# Fitting a nanobody to a helix and loop of Cas2

The surface our nanobody covers is one face of a helix, plus the loop that follows, on the CRISPR-associated endoribonuclease Cas2 from Desulfovibrio. All structures and binding changes here are computational predictions, not measurements.

Here is the target: MDGHYLVLYDIADNRRLARAASIVLDYGVRVQRSVYEVYLTQHTLQVLQCRLAAVIDPEEDGVKIFPLCESCAGRRRACGATLPQASEPLPWTVI

And the starting nanobody: EVQLVESGGGLVQAGGSLRLSCVASGINIEGLALAWYRQPPGNERDWVATILNEVLLYADSVKGRFTVSRDNAKNTLYLQMNSLEPEDTATYYCWDFNNRIWGQGTLVTVSS

Computed backbone of the complex, before any changes:
């Protein structure tokens, strides 16, 4: 069963930042710099977590992942110049 | 209070095998993301392997030779190292992503 998640990271090095971005883009959409929405099973989320762990510096970088319930997703707000955000789960995002 | 303690390091000839252990205390490792890193002499710490539940991931340099595993009943993370090469010489550390804690390290020396 798929869950909706917000993935955020703070990465101190440009090369590691690019690698992390490339990884998360395999799973979802960028909604802000270093902020993504993904729609994944628990197992695939764990794969994403492990892939990110492999490229970050455990002492300088950090990753946070928050579940985003349907009600919370519907109440999102935006102001200013932002990237497009995921508005509804898409069938193809579950792969 | 939370502690990780590595053991099992030592001197081994190239082609040999060694099993490292990382015993946790003050926490239950079940469900945690845990990893092995290594620091070769005079170099930066490199990622070796990560385990989270059934998900295992390995650095390309150790795939097929190293196996990470855990025993939740013993609260212990393992690294089985086979077909060791001199380039595997390093101090090996376990890492807990949740509590952000390193172990003290165990030295592995692979002689040719």
């Amino acid at each position: 069963m798929d869950g909706h998640y917000l993935v955020l990271y703070d990465i101190a090095d440009n090369r590691r930042l690019a690698r992390a971005a490339s990884i998360v883009l395999d799973y979802g959409v960028r909604v802000q710099r270093s902020v993504y929405e993904v729609y994944l099973t628990q197992h695939t989320l764990q794969v994403l977590q492990c892939r990110l762990a492999a490229v970050i510096d455990p002492e300088e970088d950090g990753v946070k992942i928050f579940p985003l319930c349907e009600s919370c997703a519907g109440r999102r707000r935006a102001c200013g110049a932002t990237l497009p955000q995921a508005s509804e789960p898409l069938p193809w995002t579950v792969i | 209070e939370v502690q990780l303690v590595e053991s099992g390091g030592g001197l081994v000839q190239a082609g040999g095998s060694l099993r490292l252990s990382c015993v946790a205390s003050g926490i239950n490792i079940e469900g945690l993301a845990l990893a092995w890193y290594r620091q070769p002499p005079g170099n930066e710490r490199d990622w070796v392997a990560t385990i989270l539940n059934e998900v295992l991931l390995y650095a390309d340099s150790v795939k097929g030779r190293f196996t990470v595993s855990r025993d939740n009943a013993k609260n212990t993370l393992y690294l089985q190292m086979n077909s060791l090469e001199p380039e595997d010489t390093a101090t090996y550390y376990c890492w807990d992503f949740n509590n952000r804690i390193w172990g003290q390290g165990t030295l592995v020396t692979v002689s040719s």

Numbering runs sequentially along each chain, not by an antibody scheme. The nanobody's CDR2 lies along the target helix around Q46 and C50, while CDR3 and the framework meet the target loop at P58 and E59. Every mutation is in the nanobody, made on the running best and compared with it.

## 1. F97->E

F97->E is predicted to be deleterious. In CDR3, F97 rests against target A53, and the mutant cannot be placed reliably. A charged carboxylate is probably a poor partner for alanine's methyl group.

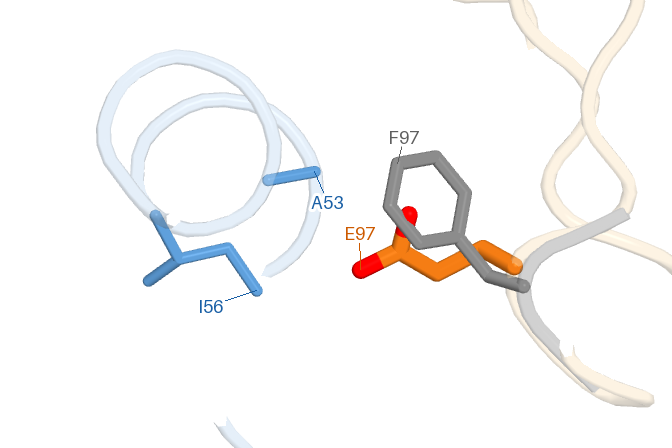
F97->E, overlaid on the earlier pose, with the old side chain gray, the new one orange, and target A53 and I56 blue. Each close-up shows one of several predicted models, with close polar atoms joined by dashes; the text follows the consensus of the predictions, so the two can differ.

## 2. V55->S

With V55->S, the modelled interaction gets much weaker. This CDR2 valine covers target Q46, V47 and C50. Serine yields no dependable pose, but being smaller and polar, it likely gives up that nonpolar packing.

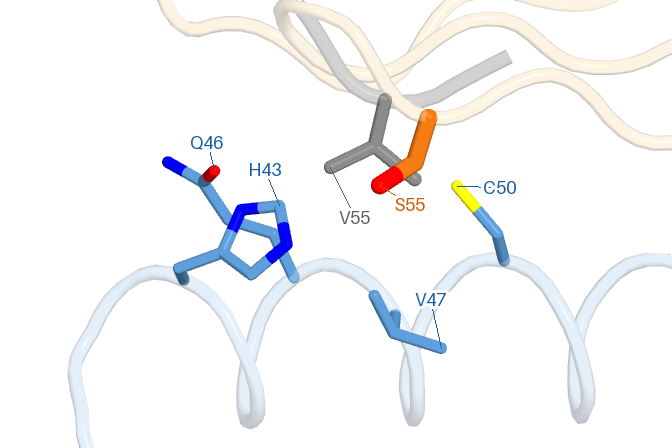
V55->S beside target H43, Q46, V47 and C50.

## 3. R100->Y

R100->Y is computed to be unfavorable. The CDR3 arginine donates a hydrogen bond to the backbone of target P58. A rigid tyrosine may be unable to reproduce it, though the mutant's placement is uncertain.

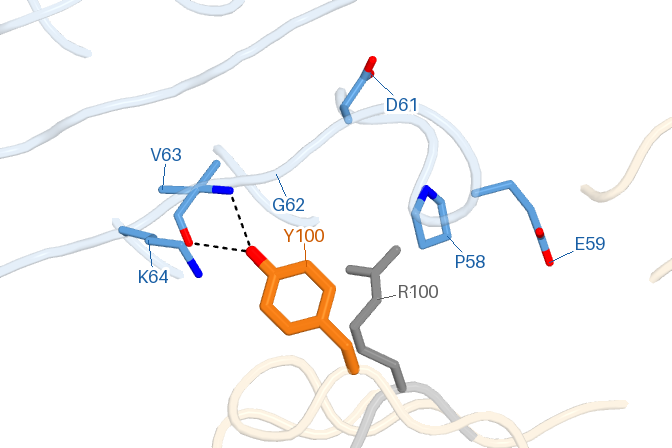
R100->Y with target P58, E59 and D61 through K64.

## 4. L52->F

L52->F brings a large predicted loss. In CDR2, leucine nestles among target Q46, Q49 and C50. Phenylalanine is also hydrophobic, so its broad ring may be the problem, but we have no trustworthy pose to check.

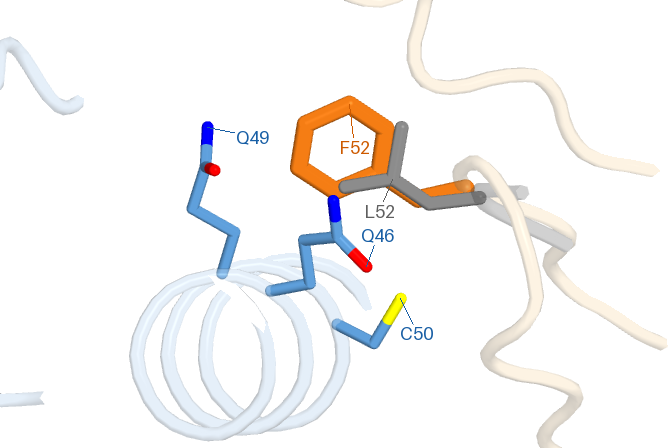
L52->F beside target Q46, Q49 and C50.

## 5. R100->L

R100->L is predicted to destabilize the complex. Its contacts are unresolved, but leucine's side chain cannot donate arginine's hydrogen bond to target P58. Losing that bond could explain both this result and tyrosine's.

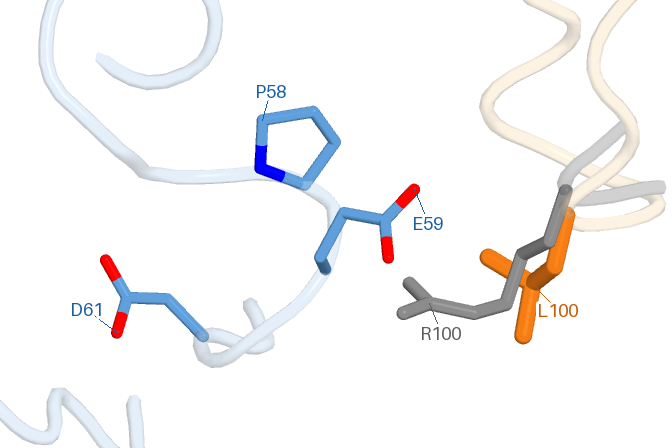
R100->L near target P58, E59 and D61.

## 6. V55->L + F97->Y

Together, V55->L + F97->Y are computed to be strongly unfavorable. Both enlarge a packed side chain, one against target Q46, V47 and C50, the other against A53. Crowding is plausible, but no clear pose emerges, and this mutant cannot apportion the blame.

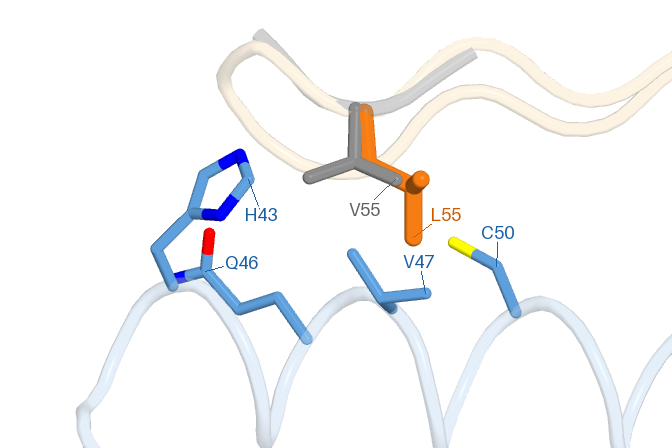
V55->L, overlaid on the earlier pose, with target H43, Q46, V47 and C50.

## 7. L52->I

With L52->I, the modelled interaction gets stronger. Isoleucine touches the same target residues as leucine, Q46, Q49 and C50, so the contacts alone don't explain the gain. Branching closer to the backbone may fit the helix more snugly. This mutant replaces the starting design as the running best.

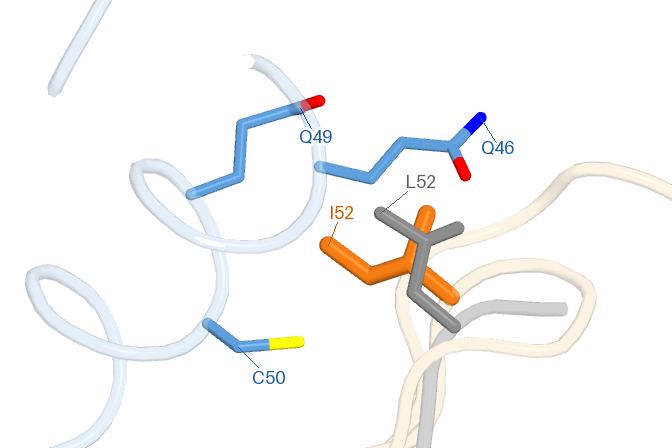
L52->I beside target Q46, Q49 and C50.

## 8. I52->H + F97->E

I52->H + F97->E is predicted to be highly deleterious. Polar groups replace hydrophobic ones against target Q46, Q49, C50 and A53, and the binding geometry becomes uncertain. F97->E is already a predicted loss alone; histidine's share is not isolated.

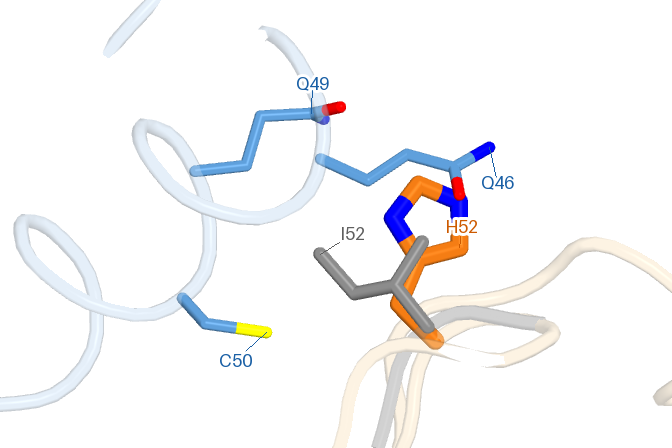
I52->H, overlaid on the earlier pose, with target Q46, Q49 and C50.

## 9. T50->W

For T50->W, the predicted loss is large. In the running best, this CDR2 threonine sits against target C50 and A53. The mutant finds no convincing placement, plausibly because an indole needs more room than the helix leaves.

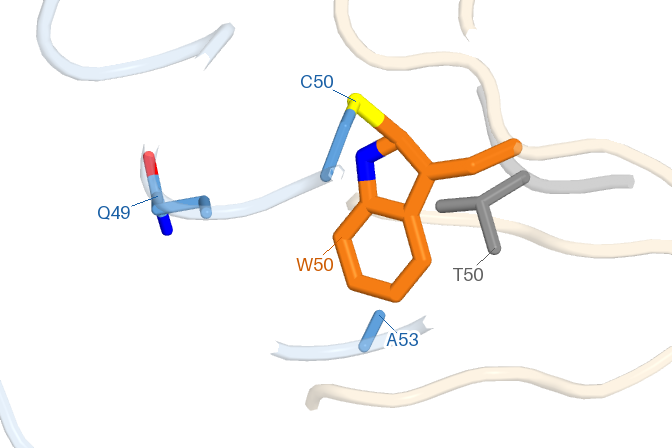
T50->W beside target Q49, C50 and A53.

## 10. I52->F + N53->H

I52->F + N53->H is predicted to destabilize the complex severely. Both original CDR2 residues touch target Q46, and I52 also reaches Q49 and C50. The new contacts are unknown. Phenylalanine's earlier result makes it a suspect, without clearing histidine.

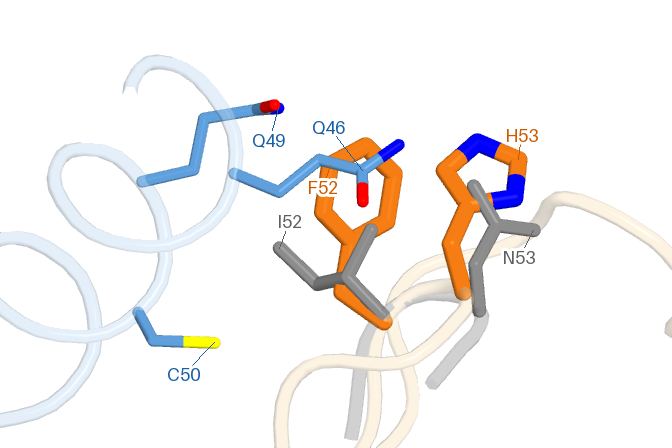
I52->F + N53->H, overlaid on the earlier pose, with target Q46, Q49 and C50.

## 11. T50->Q + L57->Y

The modelled interaction gets far weaker with T50->Q + L57->Y. Both original CDR2 residues lean on target C50, with T50 also meeting A53 and L57 meeting R51. Two longer side chains may crowd the helix, although the pose is too uncertain to tell.

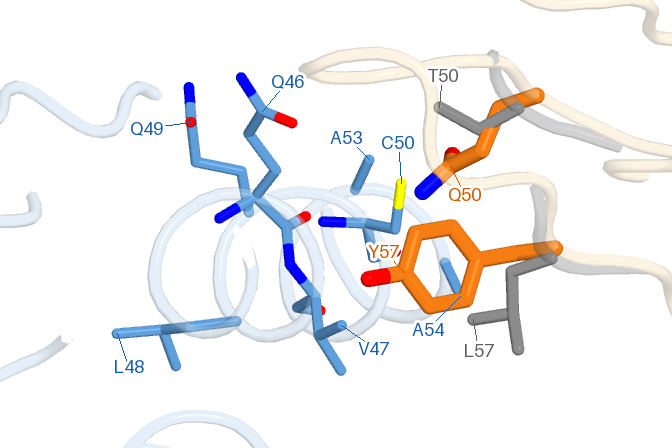
T50->Q + L57->Y, overlaid on the earlier pose, with target Q46 through C50, A53 and A54.

## 12. A33->M + T50->V

A33->M + T50->V gives a predicted gain. In CDR1, alanine has no steady contact, whereas methionine reaches target Q49, C50 and A53. Valine keeps threonine's size and its contacts with target C50 and A53, swapping a hydroxyl for a methyl. Meanwhile, nanobody I52 lets go of target Q49 and C50.

More nonpolar cover on the helix may be the benefit, though neither mutation can take the credit alone. Both join the running best.

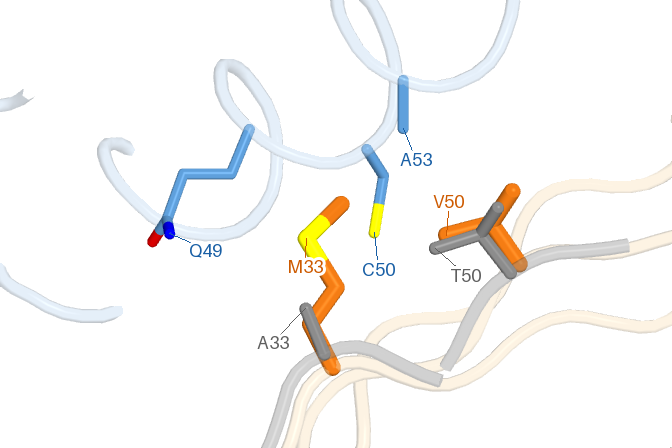
A33->M + T50->V beside target Q49, C50 and A53.

## 13. V55->L

On its own, V55->L is computed to be strongly unfavorable. Leucine keeps valine's contacts with target Q46, V47 and C50 and adds H43, so lost contacts are no explanation. With serine also a large predicted loss, this position seems to need valine's particular size and shape.

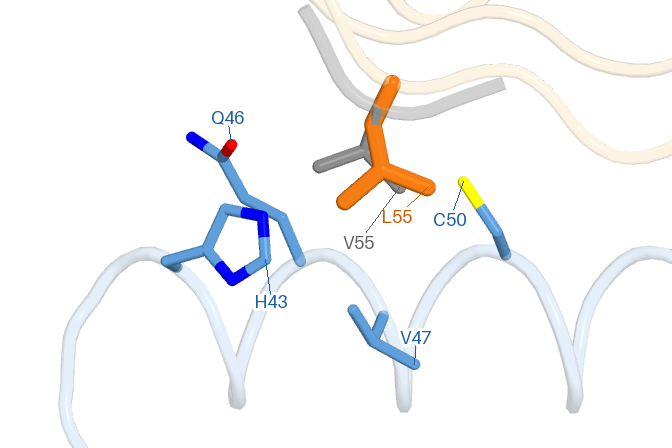
V55->L beside target H43, Q46, V47 and C50.

## 14. L56->T + L57->N

L56->T + L57->N is predicted to be beneficial. CDR2 position 56 makes no steady contact before or after. Asparagine 57 gives up leucine's contact with target R51, but stays against C50 and hydrogen-bonds to its backbone. Elsewhere, nanobody I52 regains target Q49 and C50, F97 reaches target I56, and M33 leaves target C50.

The new hydrogen bond is an appealing explanation, but we cannot separate the two mutations. We carry both forward.

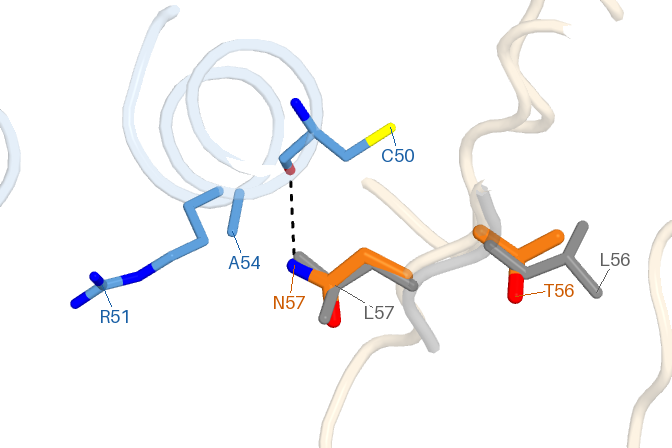
L56->T + L57->N with target C50, R51 and A54.

## 15. I52->F + R100->P

I52->F + R100->P comes out as a predicted loss. Phenylalanine holds target Q46 and Q49 but drops C50. R100 by now only grazes the target loop, and proline makes no lasting contact. Nanobody N57 and F97 also lose their packing against target C50 and I56, respectively.

Nanobody R45 gains a salt bridge to target E59, and N53 gains packing and a hydrogen bond with target Q46, apparently too little to compensate.

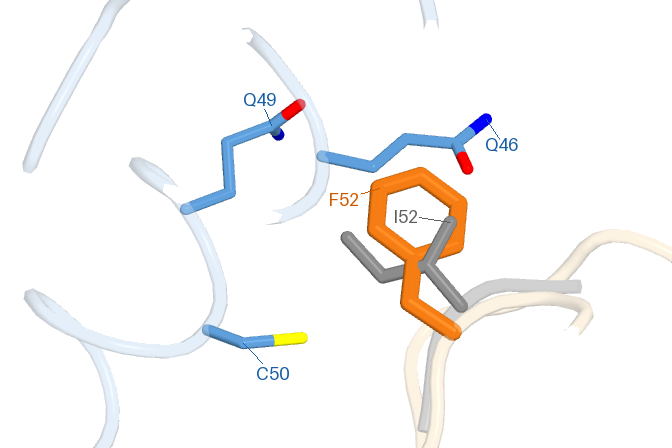
I52->F beside target Q46, Q49 and C50.

## 16. I52->Y + N57->S

With I52->Y + N57->S, the modelled interaction gets weaker. Tyrosine keeps target Q46 and Q49 but misses C50, while the shorter serine loses asparagine's packing and hydrogen bond there. Nanobody V50 leaves target A53 and F97 leaves target I56, though N53 gains a hydrogen bond to target Q46. A looser hold on C50, through either mutation or both, is a likely cause.

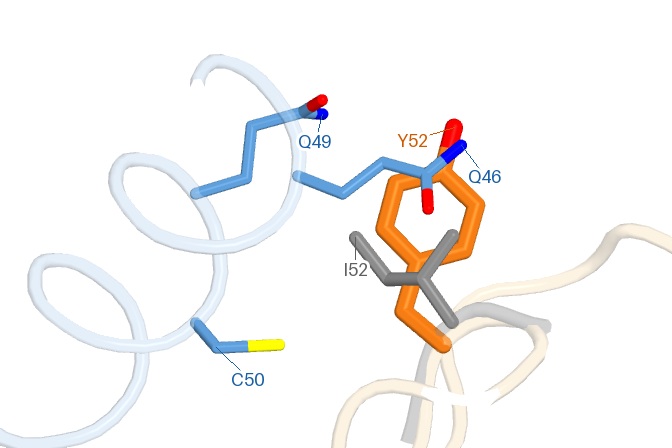
I52->Y beside target Q46, Q49 and C50.

## What this target wants

The overall best is mutant 14, carrying A33->M + T50->V + L52->I + L56->T + L57->N. It shows a large predicted gain over the start, and its interface is modelled with confidence.

Its sequence is: EVQLVESGGGLVQAGGSLRLSCVASGINIEGLMLAWYRQPPGNERDWVAVIINEVTNYADSVKGRFTVSRDNAKNTLYLQMNSLEPEDTATYYCWDFNNRIWGQGTLVTVSS

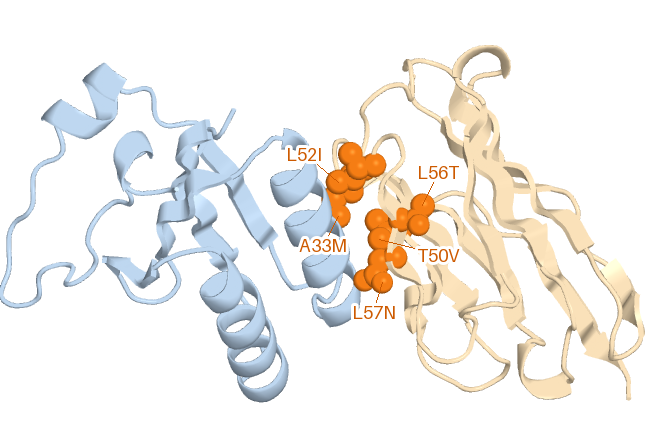
The final complex, with Cas2 pale blue, the nanobody pale orange, and side chains that differ from the start as orange spheres.

The predictions favor compact, branched, nonpolar side chains around target C50: isoleucine at nanobody position 52 and valine at 55. They also favor valine at 50 with methionine at 33, and an asparagine at 57 that bonds to the helix backbone with threonine at 56, each supported only as a pair.

Further along, the favored design keeps its aromatics: F97 on target A53 and I56, W47 on A53 and A54, and Y37, W95 and W102 around P58, with W102 hydrogen-bonding to E59. Of these, only F97 is varied here. At nanobody position 100, arginine is preferred to tyrosine or leucine.

The predictions argue against bulk at nanobody position 50, rings at 52, serine or leucine at 55, and negative charge at 97. On this helix, a close fit appears to matter more than reaching extra residues.